The surface that this binder covers on its target, a bacterial DUF433 domain-containing protein, is built from helices and neighbouring loops. It offers a hydrophobic patch around a phenylalanine and a proline, an acidic pair of aspartates, and a helix end where a tyrosine and a histidine lie near accessible backbone.

Target sequence: MSQRRIVVHSDPEILGGTPVFVGTRVPVKALLDYLEGGHRLDDFLDDFPTVTREQAVAVLEEGIQSLVGSSARAA

The binder, a nanobody of 115 residues, starts as: EVQLVESGGGLVQAGESLRLSCAASGSIRGAIGAGWYRQPPGKQREGVAAILPDGFIDYAESVKGRFAISKANAKNTVYLQMNSLRPEDTAVYYCKVVGRYNSYWGQGTQVTVSS

A model of the two together, with the target as the first chain:
Amino acid sequence: MSQRRIVVHSDPEILGGTPVFVGTRVPVKALLDYLEGGHRLDDFLDDFPTVTREQAVAVLEEGIQSLVGSSARAA
Amino acid sequence: EVQLVESGGGLVQAGESLRLSCAASGSIRGAIGAGWYRQPPGKQREGVAAILPDGFIDYAESVKGRFAISKANAKNTVYLQMNSLRPEDTAVYYCKVVGRYNSYWGQGTQVTVSS
């Protein structure tokens, strides 16, 4: 099993290169907009059927780990 | 408060087209997203298509290439063009608008596709 996650992709033909979930045309920022708007992860996944829960969670984990890992290593 | 009213459903034969409209009672300009769901007979409601304010669109795999979602902010209306209809597309179709801290649903419109 691979732990490497390639979950975000930029393609000039998809929204001018806006980062999207791999295999979809869904902007990664849409997940942030939903959560900031007070909606649940499940609400987002129901609205965007091409995005899997694993992809959405992976984006959240990777973003958080980047901040936490950077802080932990500096200590 | 936003109220949504779907129209355009009906009975058609396989291979025909329908266009659904979802008229909102208020502005949908500030919505985080909008979309269409459907509930086939005896099954759970499922997402069909979604559209974001910046024009991004997502479709369920089963309808890609056949259905097209769009919206007209000036008319407070969301559309679903359904082409090449199949009997398995038979369902009640619901419009959804996603606002801040609330989602709004229409009452549904029946689409029935006979073979």

Residues are numbered sequentially along each chain, not by an antibody scheme. No experiment stands behind the structures or binding outcomes described here; all are computed predictions.

At the start, the binder's CDR2 covers the hydrophobic patch. Its A50, L52, F56 and D58 surround target F48, and D58 also hydrogen-bonds to target T50. Framework Y37 and CDR3 K96 of the binder engage the acidic pair, target D46 and D47. At the helix end, I32 of CDR1 rests on target Y34, while CDR3 residues V98 to Y101 run past target Y34, G37, G38 and H39. Each design is compared with the working design, the best so far, which is initially this starting sequence.

As a result of D58E+V98A, predicted affinity decreases. The variant cannot be placed reliably on the target, so only the old contacts offer clues. A longer glutamate may disturb the hydrogen bonds to target T50, and alanine has less surface than valine to lay against target Y34 and H39.

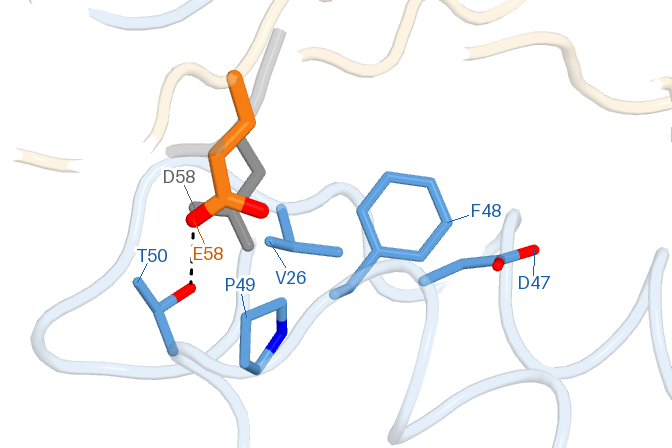
Binder change D58E is shown near target V26, F48 and T50, with the old side chain gray, the new one orange and target residues blue. Dashes in these pictures mark polar contacts in a single prediction; the text counts only contacts that most of the models share.

For the D58E+Y101F variant, predicted affinity stays about level, and the working design is kept. Its binding geometry is uncertain, but binder Y101 bonds to target G37 through its backbone, which phenylalanine could also do. Since D58E is tolerated here, suspicion for the previous loss shifts toward V98A, although neither is tested alone.

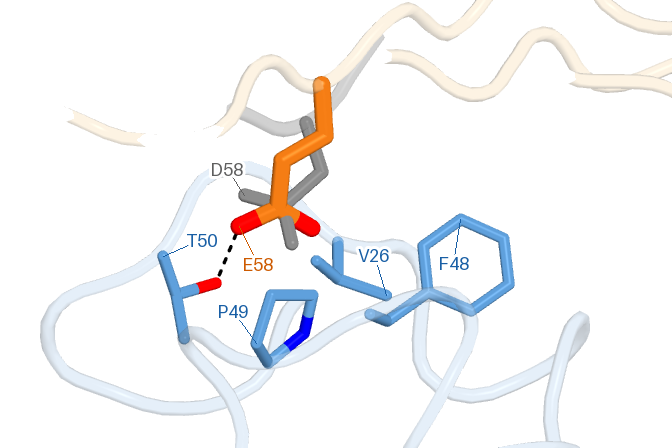
Binder change D58E is shown beside target V26, F48, P49 and T50.

Should the binder carry F56I+R100S+Y101G+N102S, its affinity is expected to hold roughly steady. Binder I56 keeps target L15 and P27 but gives up the ring's contacts with R25, V26 and F48. In CDR3, S100 only grazes target G37, G101 retains the backbone hydrogen bond to it, and position 102 stays peripheral. Losing so much packing at no evident cost suggests that these large side chains are dispensable here. The changes are not adopted.

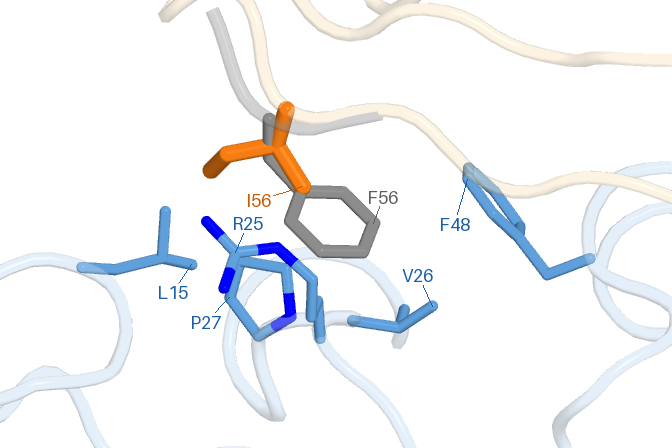
Binder change F56I is shown against target L15, R25, V26, P27 and F48.

The modelled interface after L52N+D58E is plausibly less stable. No dependable structure emerges, but binder L52 ordinarily lies against target P27 and F48. Asparagine would bring a polar amide to that nonpolar surface, where it may shed water without finding a hydrogen-bond partner in return.

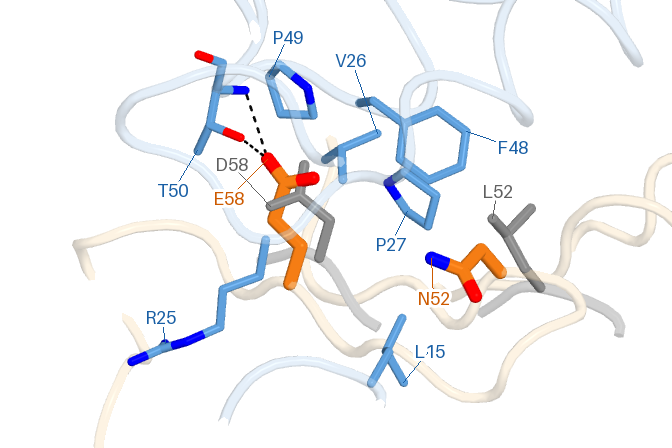
Binder changes L52N+D58E are shown near target V26, P27, F48 and T50.

The D58P+V98A mutant is classed by prediction as affinity-reducing, and its contacts are unresolved. Proline cannot reproduce the aspartate side chain's hydrogen bonding to target T50, and it also restricts the backbone. V98A again trims the side chain facing target Y34, so either change could be responsible.

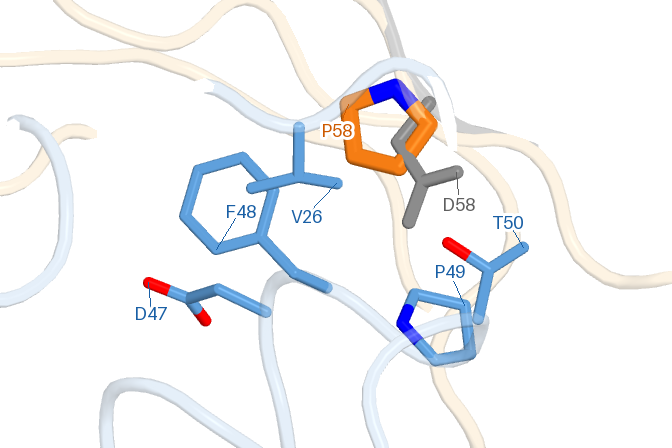
Binder change D58P, overlaid on the working design's pose, is shown near target V26, F48 and T50.

Predicted binding after G99P+Y101L is tentatively reduced. In the working design, the backbone of G99 hydrogen-bonds to target H39, and Y101 lies over target G37 and G38. Proline lacks a backbone NH and permits few conformations, so it may disrupt this arrangement, though there is no trustworthy model of the variant to confirm it.

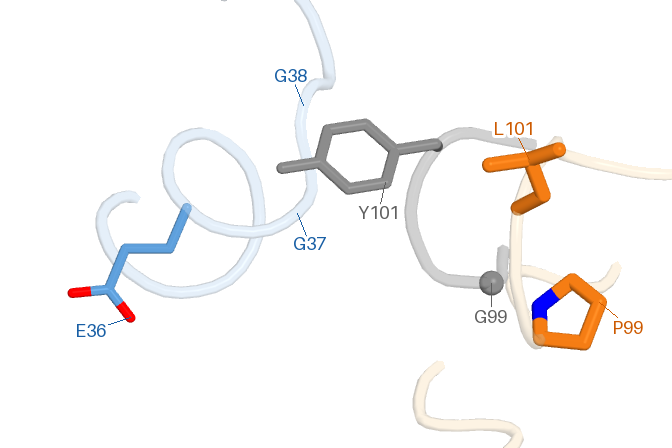
Binder changes G99P+Y101L, overlaid on the working design's pose, are shown beside target E36, G37 and G38.

As a result of I32W+L52I+Y59N+V98F, computed affinity decreases. Binder I32 and V98 both meet target Y34, and large aromatic replacements could crowd it. L52I reshapes a side chain on the hydrophobic patch, while Y59N replaces one that only brushes target P49 and T50. With no settled placement for the variant, crowding remains a guess.

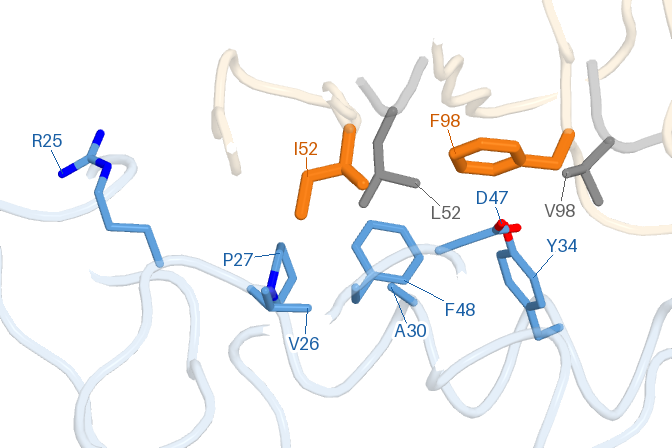
Binder changes L52I+V98F are shown among target P27, A30, Y34 and F48.

For the I32W+F56L+D58K+Y101H variant, predicted affinity falls relative to the working design. The new contacts are unknown. Lysine reverses the charge and extends the reach of the residue bonded to target T50, and tryptophan again adds bulk near target Y34. These seem likelier causes than the changes at binder positions 56 and 101, which have already accepted other residues.

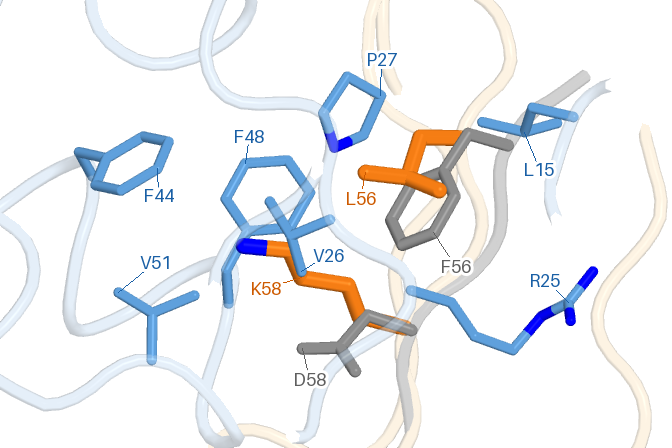
Binder changes F56L+D58K, overlaid on the working design's pose, are shown near target L15, V26, P27 and F48.

Should the binder carry F56D+N102G, its affinity is expected to fall. The complex is poorly defined, but aspartate would place a charge where phenylalanine covers target L15, V26, P27 and F48. Given that isoleucine was tolerated, binder position 56 may need hydrophobic character more than size. Glycine at 102 could also loosen CDR3.

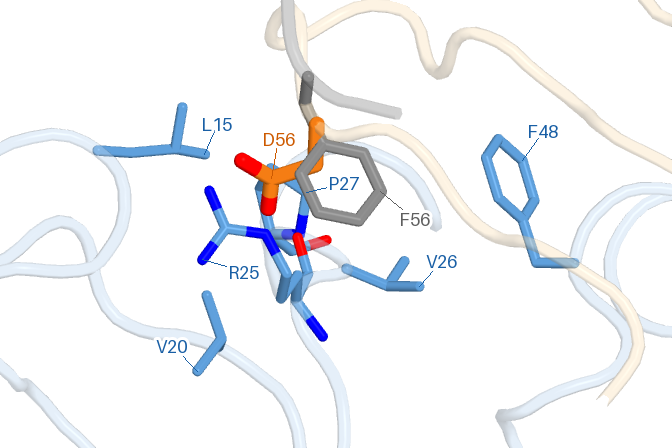
Binder change F56D, overlaid on the working design's pose, is shown against target L15, R25, P27 and F48.

The modelled interface after I32T+L52R+V98I+Y101R is plausibly less stable. Arginine at binder position 52 would bring a long, charged side chain to target P27 and F48, and threonine offers target Y34 less nonpolar surface. Without a reliable structure, these possibilities cannot be separated from the effects of the CDR3 changes.

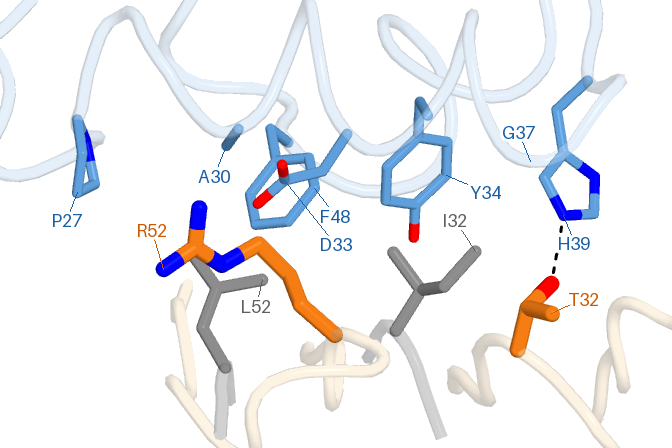
Binder changes I32T+L52R are shown near target P27, A30, Y34 and F48.

The G99A+N102S mutant is classed by prediction as affinity-enhancing, and it becomes the working design. Binder A99 keeps the backbone hydrogen bond to target H39, which S102, like the asparagine before it, only skims. The differences lie elsewhere: binder R100 and Y101 gain hydrogen bonds to the backbone of target E36, while binder A60 loses contact with target P49. Alanine is less flexible than glycine and may steady the loop in a useful shape, but the gain belongs to the pair.

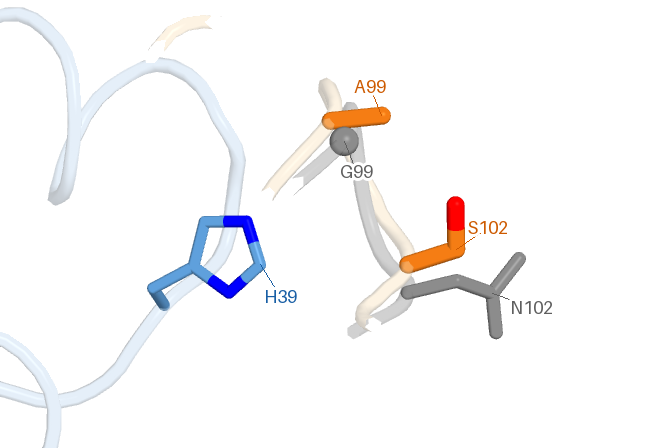
Binder changes G99A+N102S are shown beside target H39.

Predicted binding after I32L+D58N+R100Y+S102K is tentatively reduced. Binder N58 still rests on target F48 but loses V26 and the hydrogen bonds to T50. Binder L32 makes only glancing contact with target Y34, positions 100 and 101 no longer bond to target E36, and K102 stays at the margin. Several parts of the interface loosen together, and any of them could contribute.

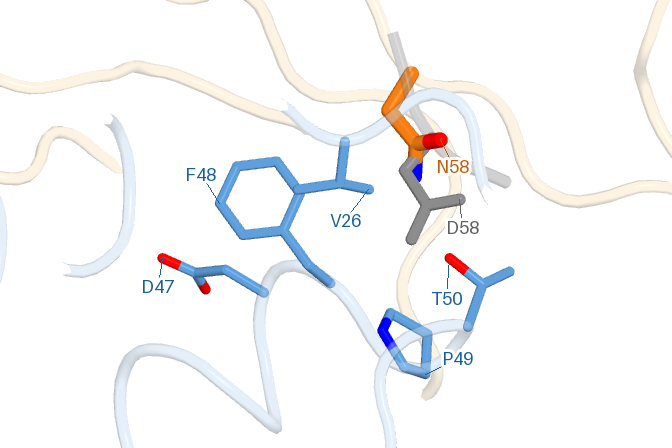
Binder change D58N is shown near target V26, F48 and T50.

As a result of R100N+S102K, predicted affinity decreases sharply, and no clear binding geometry remains. Asparagine may be too short to reach the backbone of target E36 as arginine does. Yet serine was tolerated at binder position 100 in an earlier background, and S102K recurs from the previous loss, so the lysine is also suspect.

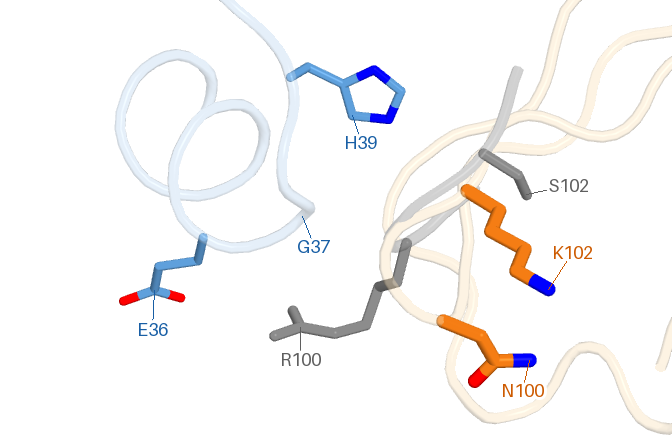
Binder changes R100N+S102K are shown beside target E36, G37 and H39.

For the A31V+P53S+F56V+R100V variant, predicted affinity rises, and all four changes enter the working design. Binder V56 covers target L15 and P27, the same residues that F56 covers by this stage. Positions 31 and 53 of the binder have no lasting contact before or after. Binder V100 just grazes target G37, and the CDR3 hydrogen bonds to target E36 disappear. The contacts do not explain the gain, though they indicate that those bonds are not essential.

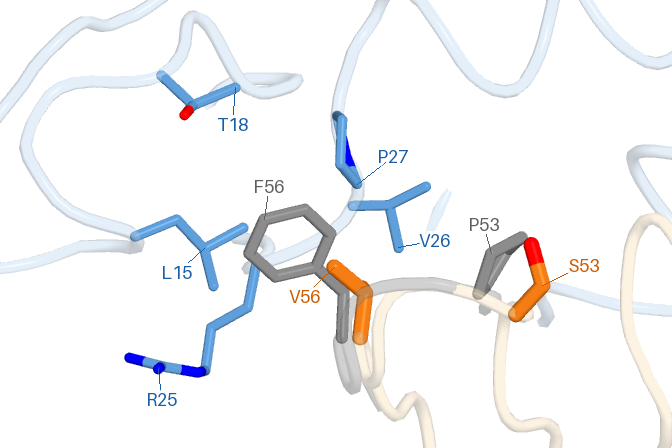
Binder changes P53S+F56V are shown near target L15, R25, V26 and P27.

Should the binder carry I32W+D58W+A99S+V100Y, its affinity is expected to fall steeply. Every replacement is larger, and the variant finds no convincing fit. Tryptophan may be too bulky where binder I32 meets target D33 and Y34, and at position 58 it removes the carboxylate that bonds to target T50. The CDR3 changes may add to the cost.

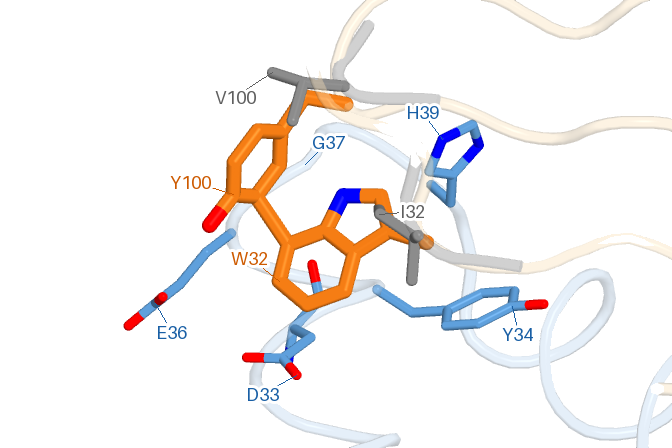
Binder changes I32W+V100Y, overlaid on the working design's pose, are shown near target D33, Y34, G37 and H39.

The modelled interface after L52I+Y59F+V100I+S102Y is plausibly far less stable. Binder I52 keeps target P27 and F48 but loses A30, which leucine reaches in the working design. The other changed residues touch the target only lightly, before and after. Such small differences do not account for so large a drop, a reminder that similar contacts need not mean similar predicted affinity.

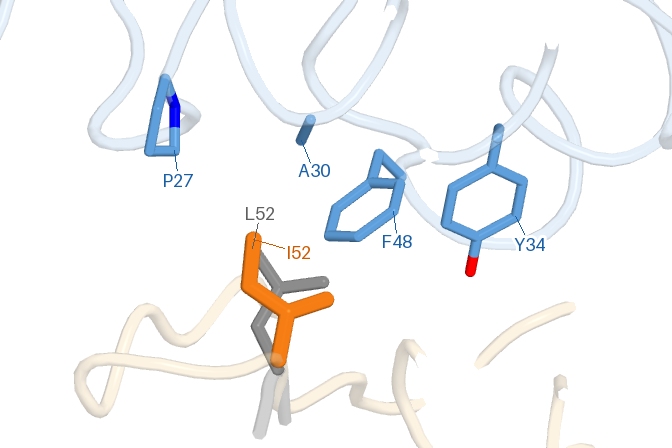
Binder change L52I is shown among target P27, A30, Y34 and F48.

The A99H+V100T mutant is classed by prediction as strongly affinity-reducing. Binder H99 preserves the backbone hydrogen bond to target H39, and T100 brushes target G37 as valine does, so the contacts again leave the result unexplained. One possibility is that the loop accommodates glycine or alanine at 99 more easily than a bulky ring.

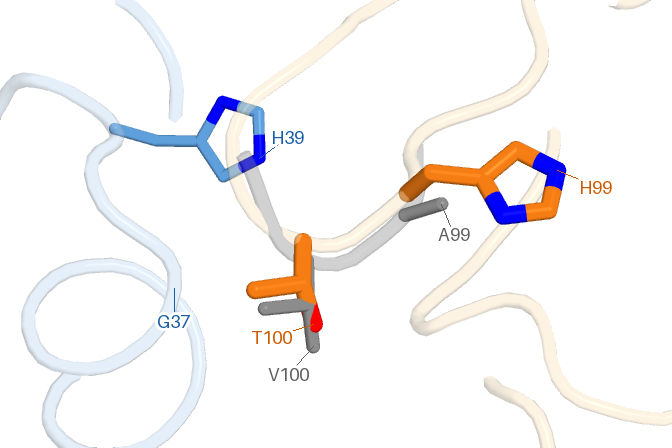
Binder changes A99H+V100T are shown beside target G37 and H39.

Predicted binding after G30N+G33A is tentatively improved, and both changes join the working design. Binder A33 now presses against target Y34, where glycine made no consistent contact, while binder position 30 still makes none. The added methyl group may fill a small space beside the ring, and replacing glycines may make CDR1 less mobile. Neither change is tested separately.

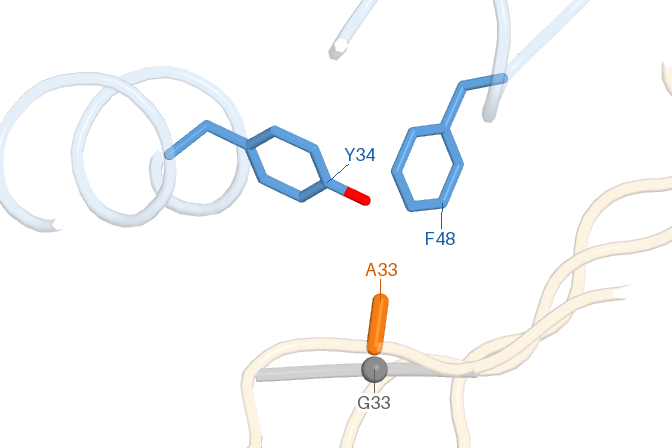
Binder change G33A is shown near target Y34 and F48.

As a result of A50N+Y59H+Y101L+S102H, computed affinity decreases greatly. Binder N50 gains a hydrogen bond to the backbone of target D47, but binder D58 loses its bond to the backbone of target T50. Binder L101 keeps its backbone bond to target G37 without the tyrosine's packing, although V100 now leans on that glycine; H59 and H102 remain marginal. A polar group beside target F48 may cost more than its new hydrogen bond returns, but the other changes could share the blame.

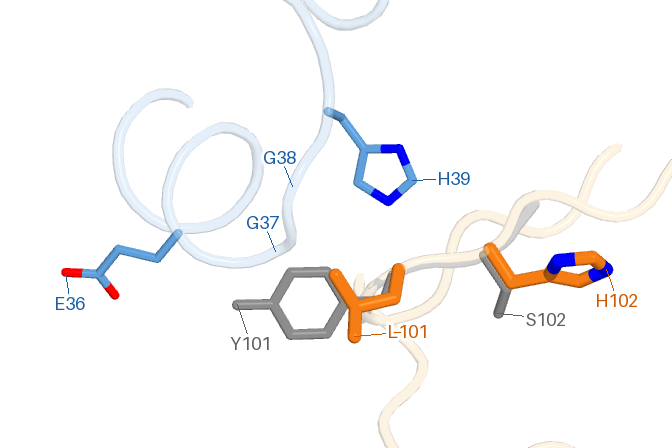
Binder changes Y101L+S102H are shown beside target E36, G37, G38 and H39.

The best design overall carries G30N+A31V+G33A+P53S+F56V+G99A+R100V+N102S. It is predicted to bind far better than the starting nanobody, with moderate confidence in the modelled interface.

Its sequence is: EVQLVESGGGLVQAGESLRLSCAASGSIRNVIAAGWYRQPPGKQREGVAAILSDGVIDYAESVKGRFAISKANAKNTVYLQMNSLRPEDTAVYYCKVVAVYSSYWGQGTQVTVSS

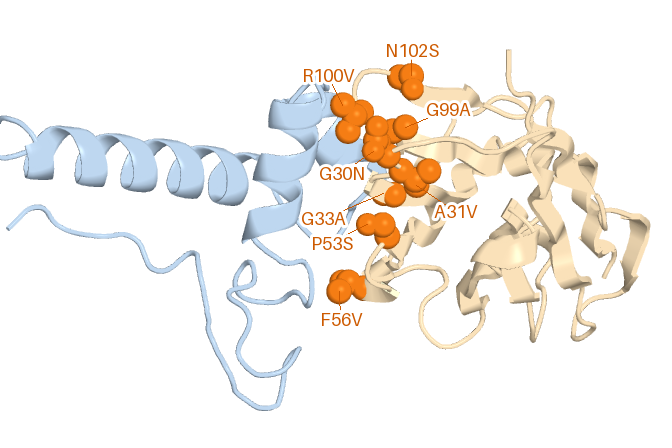
The whole final complex is shown with the target pale blue, the binder pale orange and the side chains that differ from the start as orange spheres.

Against this target, the predictions favor compact nonpolar side chains on the hydrophobic surfaces. Binder A50 and L52 cover target F48, binder L52 and V56 meet target P27, and binder I32, A33 and V98 gather around target Y34. Position 56 of the binder does not need a ring. Designs with polar or charged replacements at binder positions 50, 52 or 56, or tryptophan at 32, all fare worse, though always alongside other changes.

The favored polar contacts are binder D58 with target T50, binder Y37 with target D46 and D47, and the salt bridge from binder K96 to target D47. Y37 and K96 are never varied, so their importance is inferred from structure alone. At binder position 58, a carboxylate appears preferable: glutamate is tolerated in one pairing, and every other replacement occurs in a design predicted to bind less well.

In CDR3, the predictions favor keeping the backbone hydrogen bonds from binder positions 99 and 101 to target H39 and G37, with alanine at 99, valine at 100, tyrosine at 101 and serine at 102 as the best combination seen. They argue against proline or histidine at 99 and large residues at 102, and they give little reason to add a hydrogen bond at the expense of close nonpolar fit.